A surface that sets a cluster of lysines and arginines beside an exposed, largely nonpolar strand poses a double problem: a binder must complement charge in one place and shape in the other. Here that surface belongs to the addiction module toxin RelE from Bacteroidota, and the binder is an antibody Fv. All structures and binding effects below are model predictions, and experiments might show otherwise.

Target sequence: MSYKIETIPVFDKQVKKLSKKHTSFKDDLTELALSLNEVPTQGIPLGNDCYKIRMAITSKGKGKSKGARLITHIYFSGEIIYMLYVFDKSEIENISPKKIKELLSYISR

Starting design: VH: EVQLVESGGGLVQPGGSLRLSCAASGFTLSDYDMVWVRQAPGKGLEWVAFIEDDSGSTYYADTMKGRFTISRDNSKNTLYLQMNSLRAEDTAVYYCTRINTNTIILDVWGQGTLVTVSS VL: DIQMTQSPSSLSASVGDRVTITCSASSSIRNVYWYQQKPGKSPKPWIYRISNLESGVPSRFSGSGSGTDFTLTISSLQPEDFATYYCQHLDRYKFTFGQGTKVEIK

Structure prediction before any mutation:
Amino acid sequence: MSYKIETIPVFDKQVKKLSKKHTSFKDDLTELALSLNEVPTQGIPLGNDCYKIRMAITSKGKGKSKGARLITHIYFSGEIIYMLYVFDKSEIENISPKKIKELLSYISR
Amino acid sequence: EVQLVESGGGLVQPGGSLRLSCAASGFTLSDYDMVWVRQAPGKGLEWVAFIEDDSGSTYYADTMKGRFTISRDNSKNTLYLQMNSLRAEDTAVYYCTRINTNTIILDVWGQGTLVTVSS
Amino acid sequence: DIQMTQSPSSLSASVGDRVTITCSASSSIRNVYWYQQKPGKSPKPWIYRISNLESGVPSRFSGSGSGTDFTLTISSLQPEDFATYYCQHLDRYKFTFGQGTKVEIK
Repeated sequence: MSYKIETIPVFDKQVKKLSKKHTSFKDDLTELALSLNEVPTQGIPLGNDCYKIRMAITSKGKGKSKGARLITHIYFSGEIIYMLYVFDKSEIENISPKKIKELLSYISR
Repeated sequence: EVQLVESGGGLVQPGGSLRLSCAASGFTLSDYDMVWVRQAPGKGLEWVAFIEDDSGSTYYADTMKGRFTISRDNSKNTLYLQMNSLRAEDTAVYYCTRINTNTIILDVWGQGTLVTVSS
Repeated sequence: DIQMTQSPSSLSASVGDRVTITCSASSSIRNVYWYQQKPGKSPKPWIYRISNLESGVPSRFSGSGSGTDFTLTISSLQPEDFATYYCQHLDRYKFTFGQGTKVEIK
């Protein structure tokens, strides 16, 4: 069972920002992406088949609880995992239903 | 070594208030989403309240909304449940519990504290 | 709002029996979690995401299901398995528990 990983522009912008700030970020994200192929429904459910997943930023040296948060949407029938958003815990952390709806609007399926 | 210990339960009259405490040891409380679950004598488990670690946003079961408040004090590594306008049907053992960051199961439970609401 | 209904509410069984507990959701859900609770004790995490055993859970336990119907199975019941088992669902910060299934010694 193999899910394809897809991203949206707002996610890509956040990856660029965090990669400049944290040297390990791209490697950490790659490791998480590999684990999603095994367990697509990781993280706490946010509704609308969206999940919030904790991710370590290894170069911070503080573990998952003080690292980043990844927002995913799982399209089960198409076997696609959309990476919608990513942020450091120190950023604005409230992922409201309104924000989820906004992020989902970038998906064309 | 990871533990949750509830306290503050007891006998209270209808309409009264109690504040339950949940002391965490072996981990930093503010790093986890936390939950209160209750169990009336001889009955099943019932969700009470949820607090997010990231935003501090709080969520409540419909029957507790407006009467109960979940909060935490990070400096004391302690979770709280403020219970107001108590009713006989609030009689239960109250557990604090922790959401596992990877599996999302409620992985650490306290021993519970009994709240009895009776005239 | 999702309702979780366990069946049976209780059962009596002998050591060595195969026991199956079901958990039915009022509409399709993605994941179910199971807890074991012995009298006078706090619940213990038991099975996560339908079929994954928590550390220390004996291999005689298994979980399965999809859609609305989920099961916990004990292949050969042991004396230490007599307990109440709860299924649970989480949706957008709301936890819903089944009413529990009590497994008793016959």

Residues are numbered sequentially along each chain, not by an antibody convention. At the start, heavy-chain aspartates face the target's basic cluster, including Arg54, Arg69 and Lys89, while heavy-chain Ile104 and CDR-L3 cover target residues Gly43 to Gly47. Each variant is made from the best design so far, the incumbent, and compared with it.

## Variant 1: heavy-chain Thr101→Asp

Heavy-chain Thr101, in CDR-H3, rests against target Arg54. With aspartate in its place, the predicted effect is positive, and the variant becomes the incumbent. Asp101 only grazes target Arg54 and Lys64, and light-chain Tyr93 loses contact with target Leu46. The gain may therefore reflect general electrostatic attraction more than any specific contact.

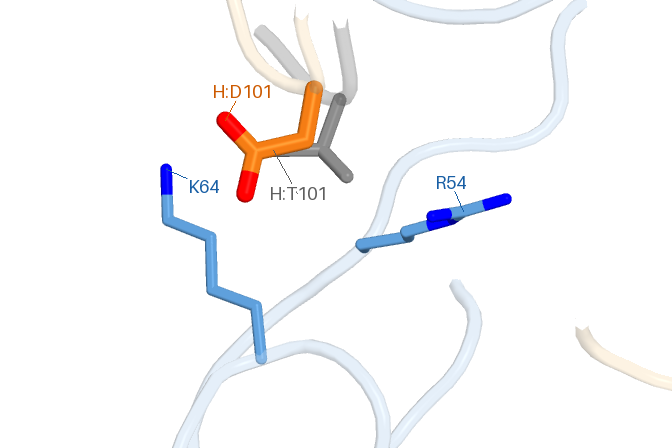
Heavy-chain Thr101→Asp near target Arg54 and Lys64, with the old side chain gray, the new one orange and target residues blue. In every panel, a dashed line is a polar contact in that particular model; the text counts only contacts that most of the models share.

## Variant 2: heavy-chain Glu52→His

In CDR-H2, heavy-chain Glu52 forms a salt bridge with target Lys52 and a hydrogen bond with target Asn94. The histidine variant is far inferior by the score and is discarded. The model cannot place it reliably on the target, plausibly because a mostly neutral ring cannot replace the carboxylate.

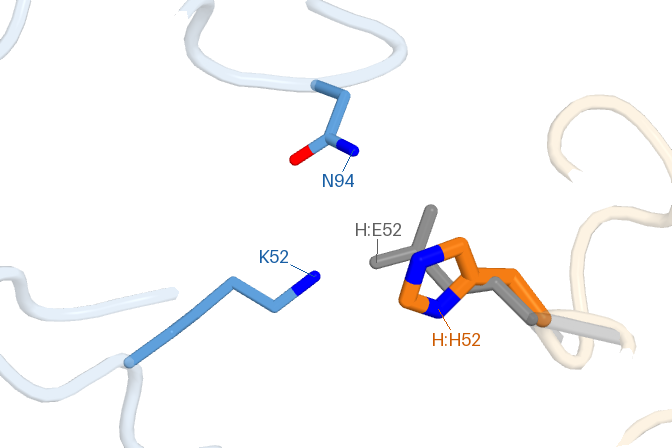
Heavy-chain Glu52→His, superimposed on the earlier design's pose, with target Lys52 and Asn94.

## Variant 3: light-chain Arg30→Met

Light-chain Arg30, in CDR-L1, pairs with target Asp49 and lies against target Phe76. Substituting methionine is predicted to weaken binding greatly, so arginine stays. No dependable binding geometry emerges. Methionine is long and flexible but uncharged, which suggests that the salt bridge matters.

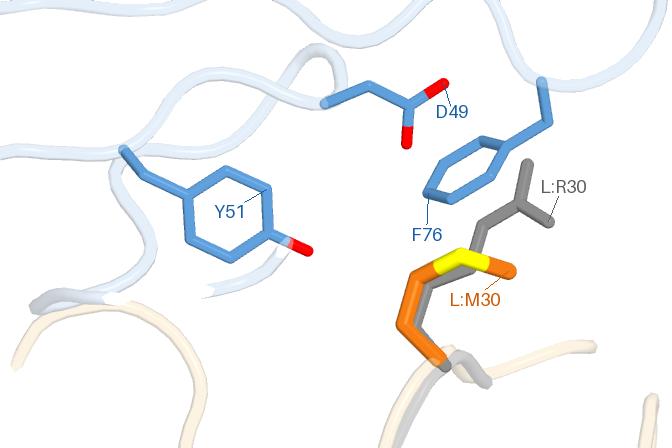
Light-chain Arg30→Met with target Asp49, Tyr51 and Phe76.

## Variant 4: heavy-chain Asp101→Glu

This substitution adds a methylene group to heavy-chain Asp101, which scarcely reaches target Arg54 and Lys64. The modelled interface improves, and Glu101 is carried forward. It packs against both residues and forms a salt bridge with Arg54, so extra reach is the likely benefit. Elsewhere, light-chain Tyr93 regains target Leu46, while light-chain Arg92 loses its contacts with that residue.

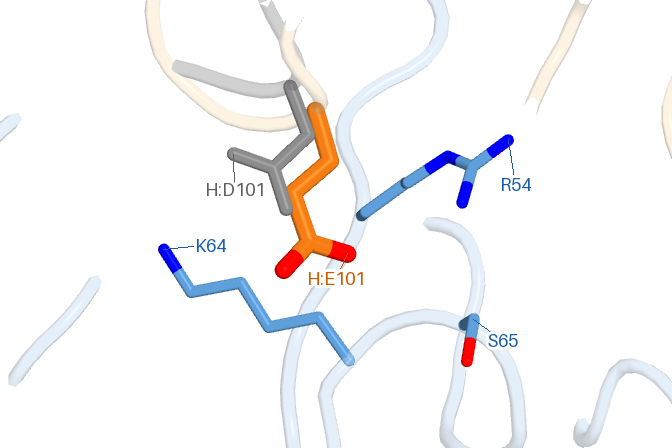
Heavy-chain Asp101→Glu with target Arg54, Lys64 and Ser65.

## Variant 5: heavy-chain Tyr32→Phe

Heavy-chain Tyr32, in CDR-H1, makes only glancing contact with target Arg54. Removing its hydroxyl leaves predicted binding essentially unchanged, and the incumbent stands. Phenylalanine is equally peripheral, so the hydroxyl appears to contribute little.

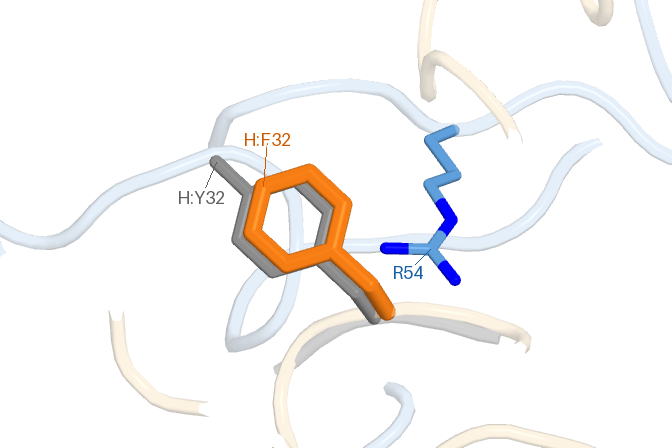
Heavy-chain Tyr32→Phe beside target Arg54.

## Variant 6: heavy-chain Asp53→Lys

Heavy-chain Asp53, in CDR-H2, forms salt bridges with target Arg54, Arg69 and Lys89. With lysine here, the design is much less likely to bind, by the model, and is rejected. Its position on the target becomes uncertain, probably because a positive charge among these basic residues turns attraction into repulsion.

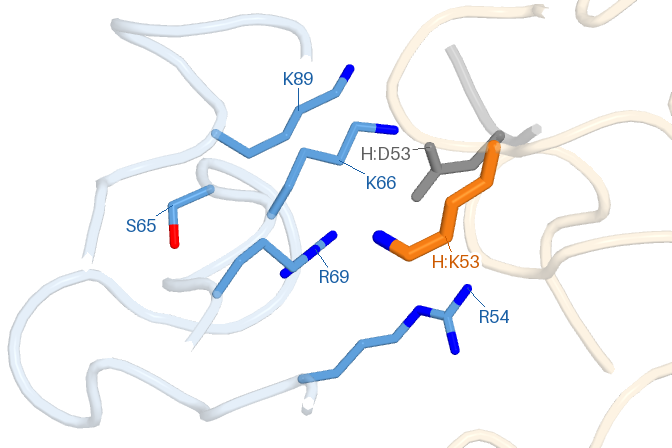
Heavy-chain Asp53→Lys with target Arg54, Ser65, Lys66, Arg69 and Lys89.

## Variant 7: light-chain Asp91→Ile

In CDR-L3, light-chain Asp91 just brushes target Pro45 and Gly47. Isoleucine is predicted to strengthen binding and enters the incumbent. It settles against Gly47. Glycine leaves the strand's backbone exposed, and a nonpolar side chain can probably cover it at a lower desolvation cost than a carboxylate.

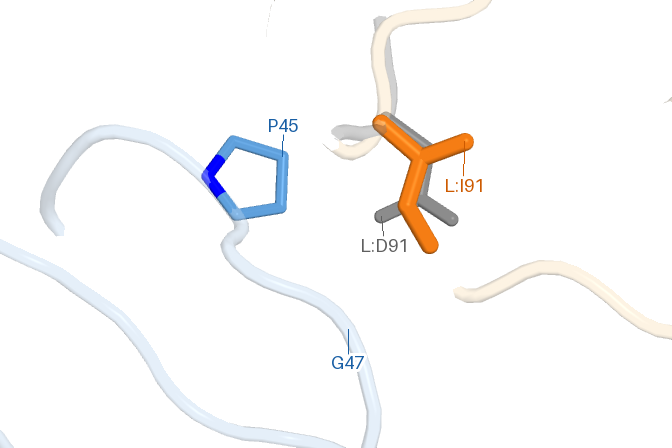
Light-chain Asp91→Ile with target Pro45 and Gly47.

## Variant 8: light-chain Arg30→Gly

Glycine removes the side chain with which light-chain Arg30 engages target Asp49 and Phe76. The predicted effect is strongly negative, and the incumbent is retained. Gly30 makes no persistent contact with the target. Losing both the salt bridge and the packing is the likely cause, perhaps compounded by a more flexible loop.

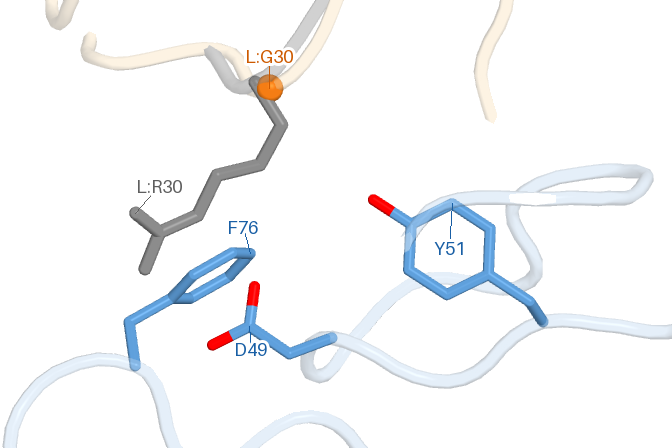
Light-chain Arg30→Gly with target Asp49, Tyr51 and Phe76.

## Variant 9: heavy-chain Tyr32→Trp and light-chain Arg30→Asn

Heavy-chain Tyr32, at the fringe of target Arg54, is enlarged, while light-chain Arg30, the partner of target Asp49 and Phe76, is shortened. The pair is inferior by the score, and neither substitution is kept. Trp32 remains marginal. Asn30 touches Phe76 and hydrogen-bonds to target Tyr51 but lacks the salt bridge. That loss could explain the decline, although the two effects cannot be separated.

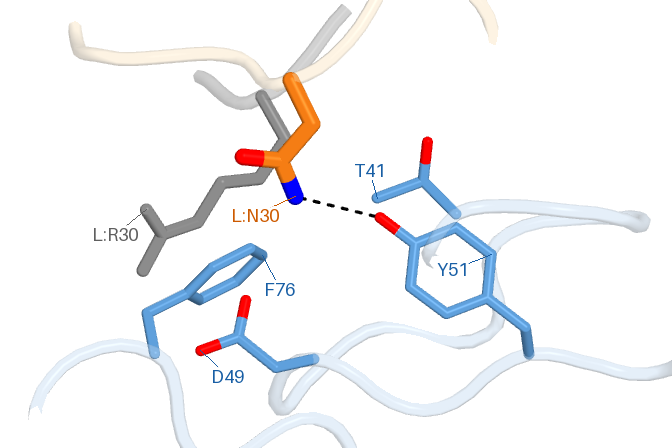
Light-chain Arg30→Asn with target Thr41, Asp49, Tyr51 and Phe76.

## Variant 10: light-chain Arg30→Tyr

An aromatic side chain now replaces light-chain Arg30 beside target Asp49 and Phe76. The modelled interface deteriorates, so arginine again remains. Tyrosine preserves the packing against Phe76 without pairing with Asp49, implying that packing alone does not make up for the charge.

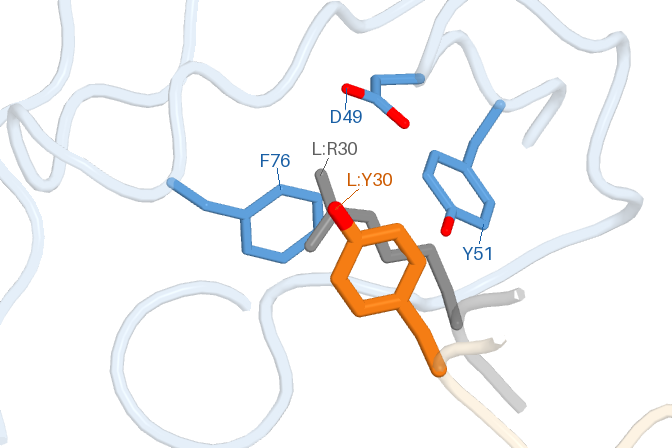
Light-chain Arg30→Tyr with target Asp49, Tyr51 and Phe76.

## Variant 11: heavy-chain Glu101→Asn and light-chain Arg92→Glu

Heavy-chain Glu101 pairs with target Arg54 and touches target Lys64. Light-chain Arg92, in CDR-L3, lies against target Gly47 and shares a backbone hydrogen bond with target Pro45. Changing both leaves the score about level, and the incumbent stays.

Asn101 packs against and hydrogen-bonds to Arg54, while heavy-chain Asp31 loses its backbone hydrogen bond to that residue. Glu92 keeps the bond to Pro45 and shifts its packing to target Leu46. The substitutions may each be neutral, or they may cancel.

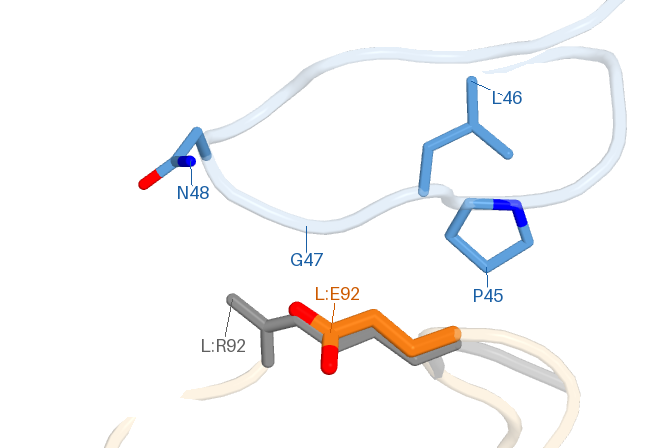
Light-chain Arg92→Glu with target Pro45, Leu46, Gly47 and Asn48.

## Variant 12: light-chain Asn31→Trp

Light-chain Asn31, in CDR-L1, hydrogen-bonds to target Thr41. Tryptophan is predicted to weaken binding sharply and is not adopted. It nevertheless packs against target Thr41 and Phe76 and hydrogen-bonds to target Tyr51.

Across the interface, heavy-chain Glu52 and Glu101 gain salt bridges, but heavy-chain Asp31 loses target Ser65 and heavy-chain Asp33 loses its bridge to target Arg54. The bulky ring may shift the whole Fv, though the contacts alone do not explain so large a penalty.

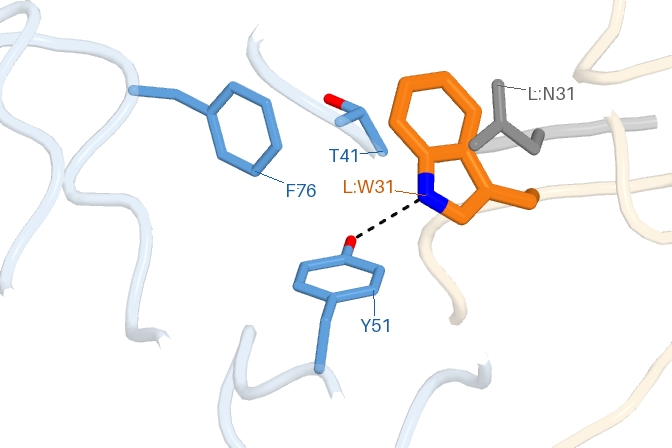
Light-chain Asn31→Trp with target Thr41, Tyr51 and Phe76.

## Variant 13: heavy-chain Asp33→Tyr and light-chain Arg92→Glu

Heavy-chain Asp33, in CDR-H1, forms a salt bridge with target Arg54, and light-chain Arg92 contacts target Pro45 and Gly47. The double variant is superior by the score, and both substitutions pass into the incumbent.

Tyr33 trades the salt bridge for packing against target Ile44 and Arg54, while Glu92 again holds Pro45 and meets target Leu46. Heavy-chain Asp53 gains contact with target Ser65 and a backbone hydrogen bond to target Lys89, as heavy-chain Asp31 and Glu101 lose some packing. A ring may suit this boundary between nonpolar and basic surfaces, but neither substitution is tested alone, so the credit belongs to the pair.

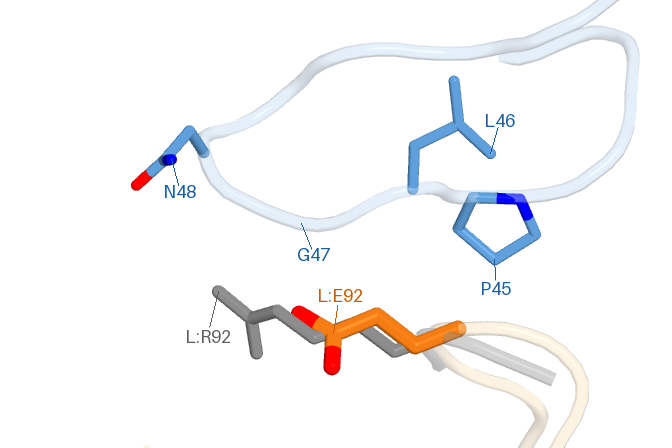
Light-chain Arg92→Glu alongside target Pro45, Leu46, Gly47 and Asn48.

## Variant 14: light-chain Ile91→Pro

In the incumbent, light-chain Ile91 covers target Pro45 and Gly47. Proline makes binding far less likely, by the model, and is dropped. Only a faint contact with Pro45 survives. Proline offers less reach, and its constrained backbone may also distort CDR-L3.

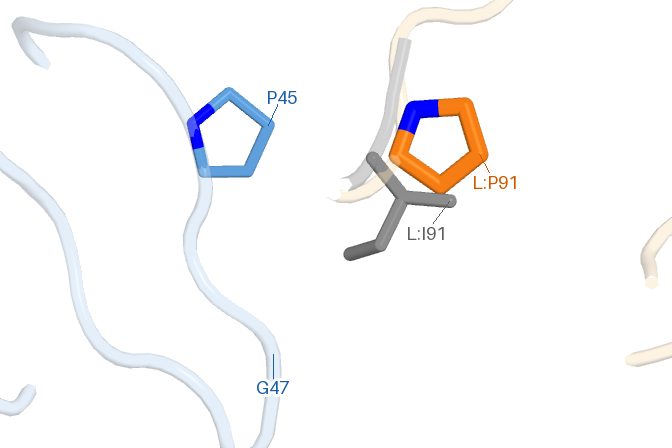
Light-chain Ile91→Pro with target Pro45 and Gly47.

## Variant 15: heavy-chain Glu52→Leu and light-chain Ile91→Phe

Heavy-chain Glu52 engages target Lys52 and Asn94, though it lies near the like charge of target Glu93. Light-chain Ile91 sits against target Pro45 and Gly47. With both replaced, the modelled interface deteriorates severely, and the incumbent is unchanged. Leu52 hardly meets Lys52 or Asn94, and Phe91 packs against Gly47 only. Loss of the carboxylate would fit the histidine result in variant 2, but phenylalanine may share the blame.

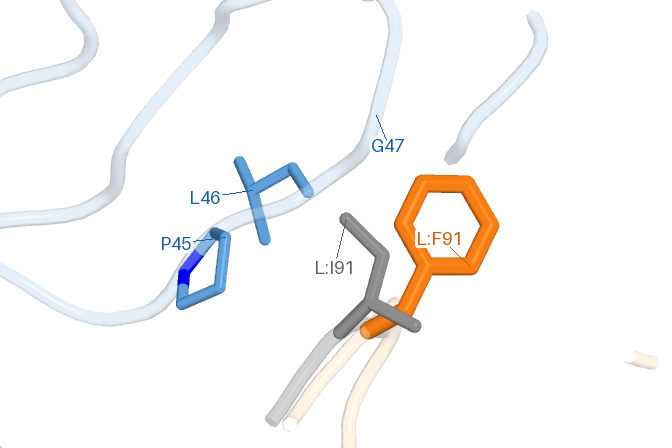
Light-chain Ile91→Phe with target Pro45, Leu46 and Gly47.

## Variant 16: light-chain Ile91→Lys

Lysine brings a positive charge to where light-chain Ile91 meets target Pro45 and Gly47. The predicted effect is negative, so isoleucine is kept. Like the original aspartate, lysine merely skims both residues, suggesting that charge of either sign suits this patch poorly.

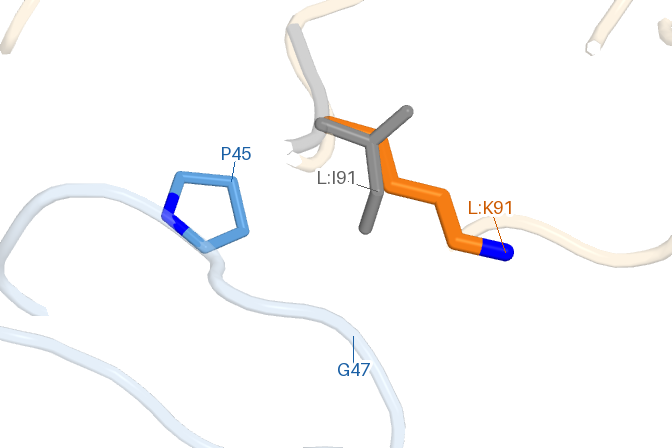
Light-chain Ile91→Lys with target Pro45 and Gly47.

## Variant 17: heavy-chain Tyr33→Thr and light-chain Leu90→Glu

Heavy-chain Tyr33 lies across target Ile44 and Arg54, and light-chain Leu90, in CDR-L3, rests on target Pro45. Together the substitutions are predicted to weaken binding greatly, and both are rejected. The model finds no trustworthy arrangement of the complex. Removing the ring, placing a charge against the nonpolar strand, or both could be responsible.

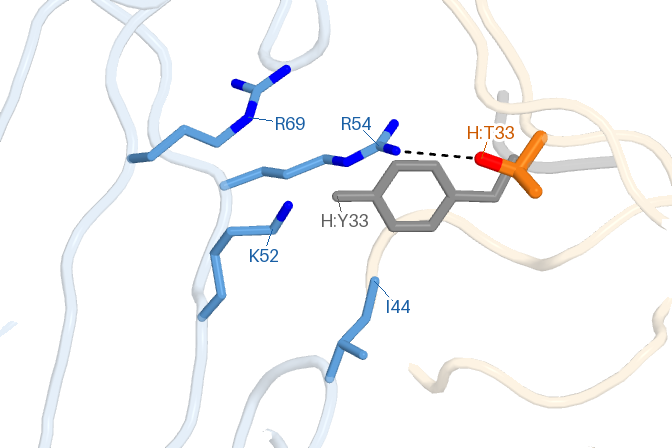
Heavy-chain Tyr33→Thr with target Ile44, Lys52, Arg54 and Arg69.

## The resulting design and the target's preferences

The best design is variant 13, which carries heavy-chain Asp33→Tyr and Thr101→Glu with light-chain Asp91→Ile and Arg92→Glu. It is far superior to the start by the score, and its interface is predicted with confidence.

Final design: VH: EVQLVESGGGLVQPGGSLRLSCAASGFTLSDYYMVWVRQAPGKGLEWVAFIEDDSGSTYYADTMKGRFTISRDNSKNTLYLQMNSLRAEDTAVYYCTRINENTIILDVWGQGTLVTVSS VL: DIQMTQSPSSLSASVGDRVTITCSASSSIRNVYWYQQKPGKSPKPWIYRISNLESGVPSRFSGSGSGTDFTLTISSLQPEDFATYYCQHLIEYKFTFGQGTKVEIK

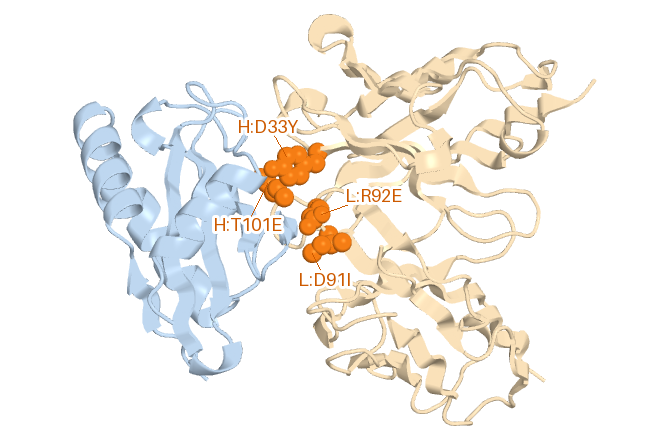
The final complex, with the target pale blue, the binder pale orange and side chains that differ from the start as orange spheres.

Opposite the basic cluster, the predictions favor heavy-chain carboxylates: Glu52 for target Lys52, and Asp53 for target Arg54, Arg69 and Lys89. At heavy-chain position 101, glutamate is preferred to aspartate or threonine, although asparagine is tolerated in one combination. In the light chain, the preferred residues include a positive Arg30 for target Asp49 and Phe76, and a small, polar Asn31 for target Thr41.

Along the target strand from Ile44 to Gly47, the predictions favor nonpolar packing, supplied by light-chain Leu90, Ile91 and Tyr93 and heavy-chain Ile104, with the most direct evidence for Ile91. Heavy-chain Tyr33 and light-chain Glu92 are favored as a pair. The changes to avoid, by the model, are removing or reversing the charges at heavy-chain positions 52 and 53 and light-chain position 30, crowding light-chain position 31 with a large ring, and putting proline or a charged side chain at light-chain position 91.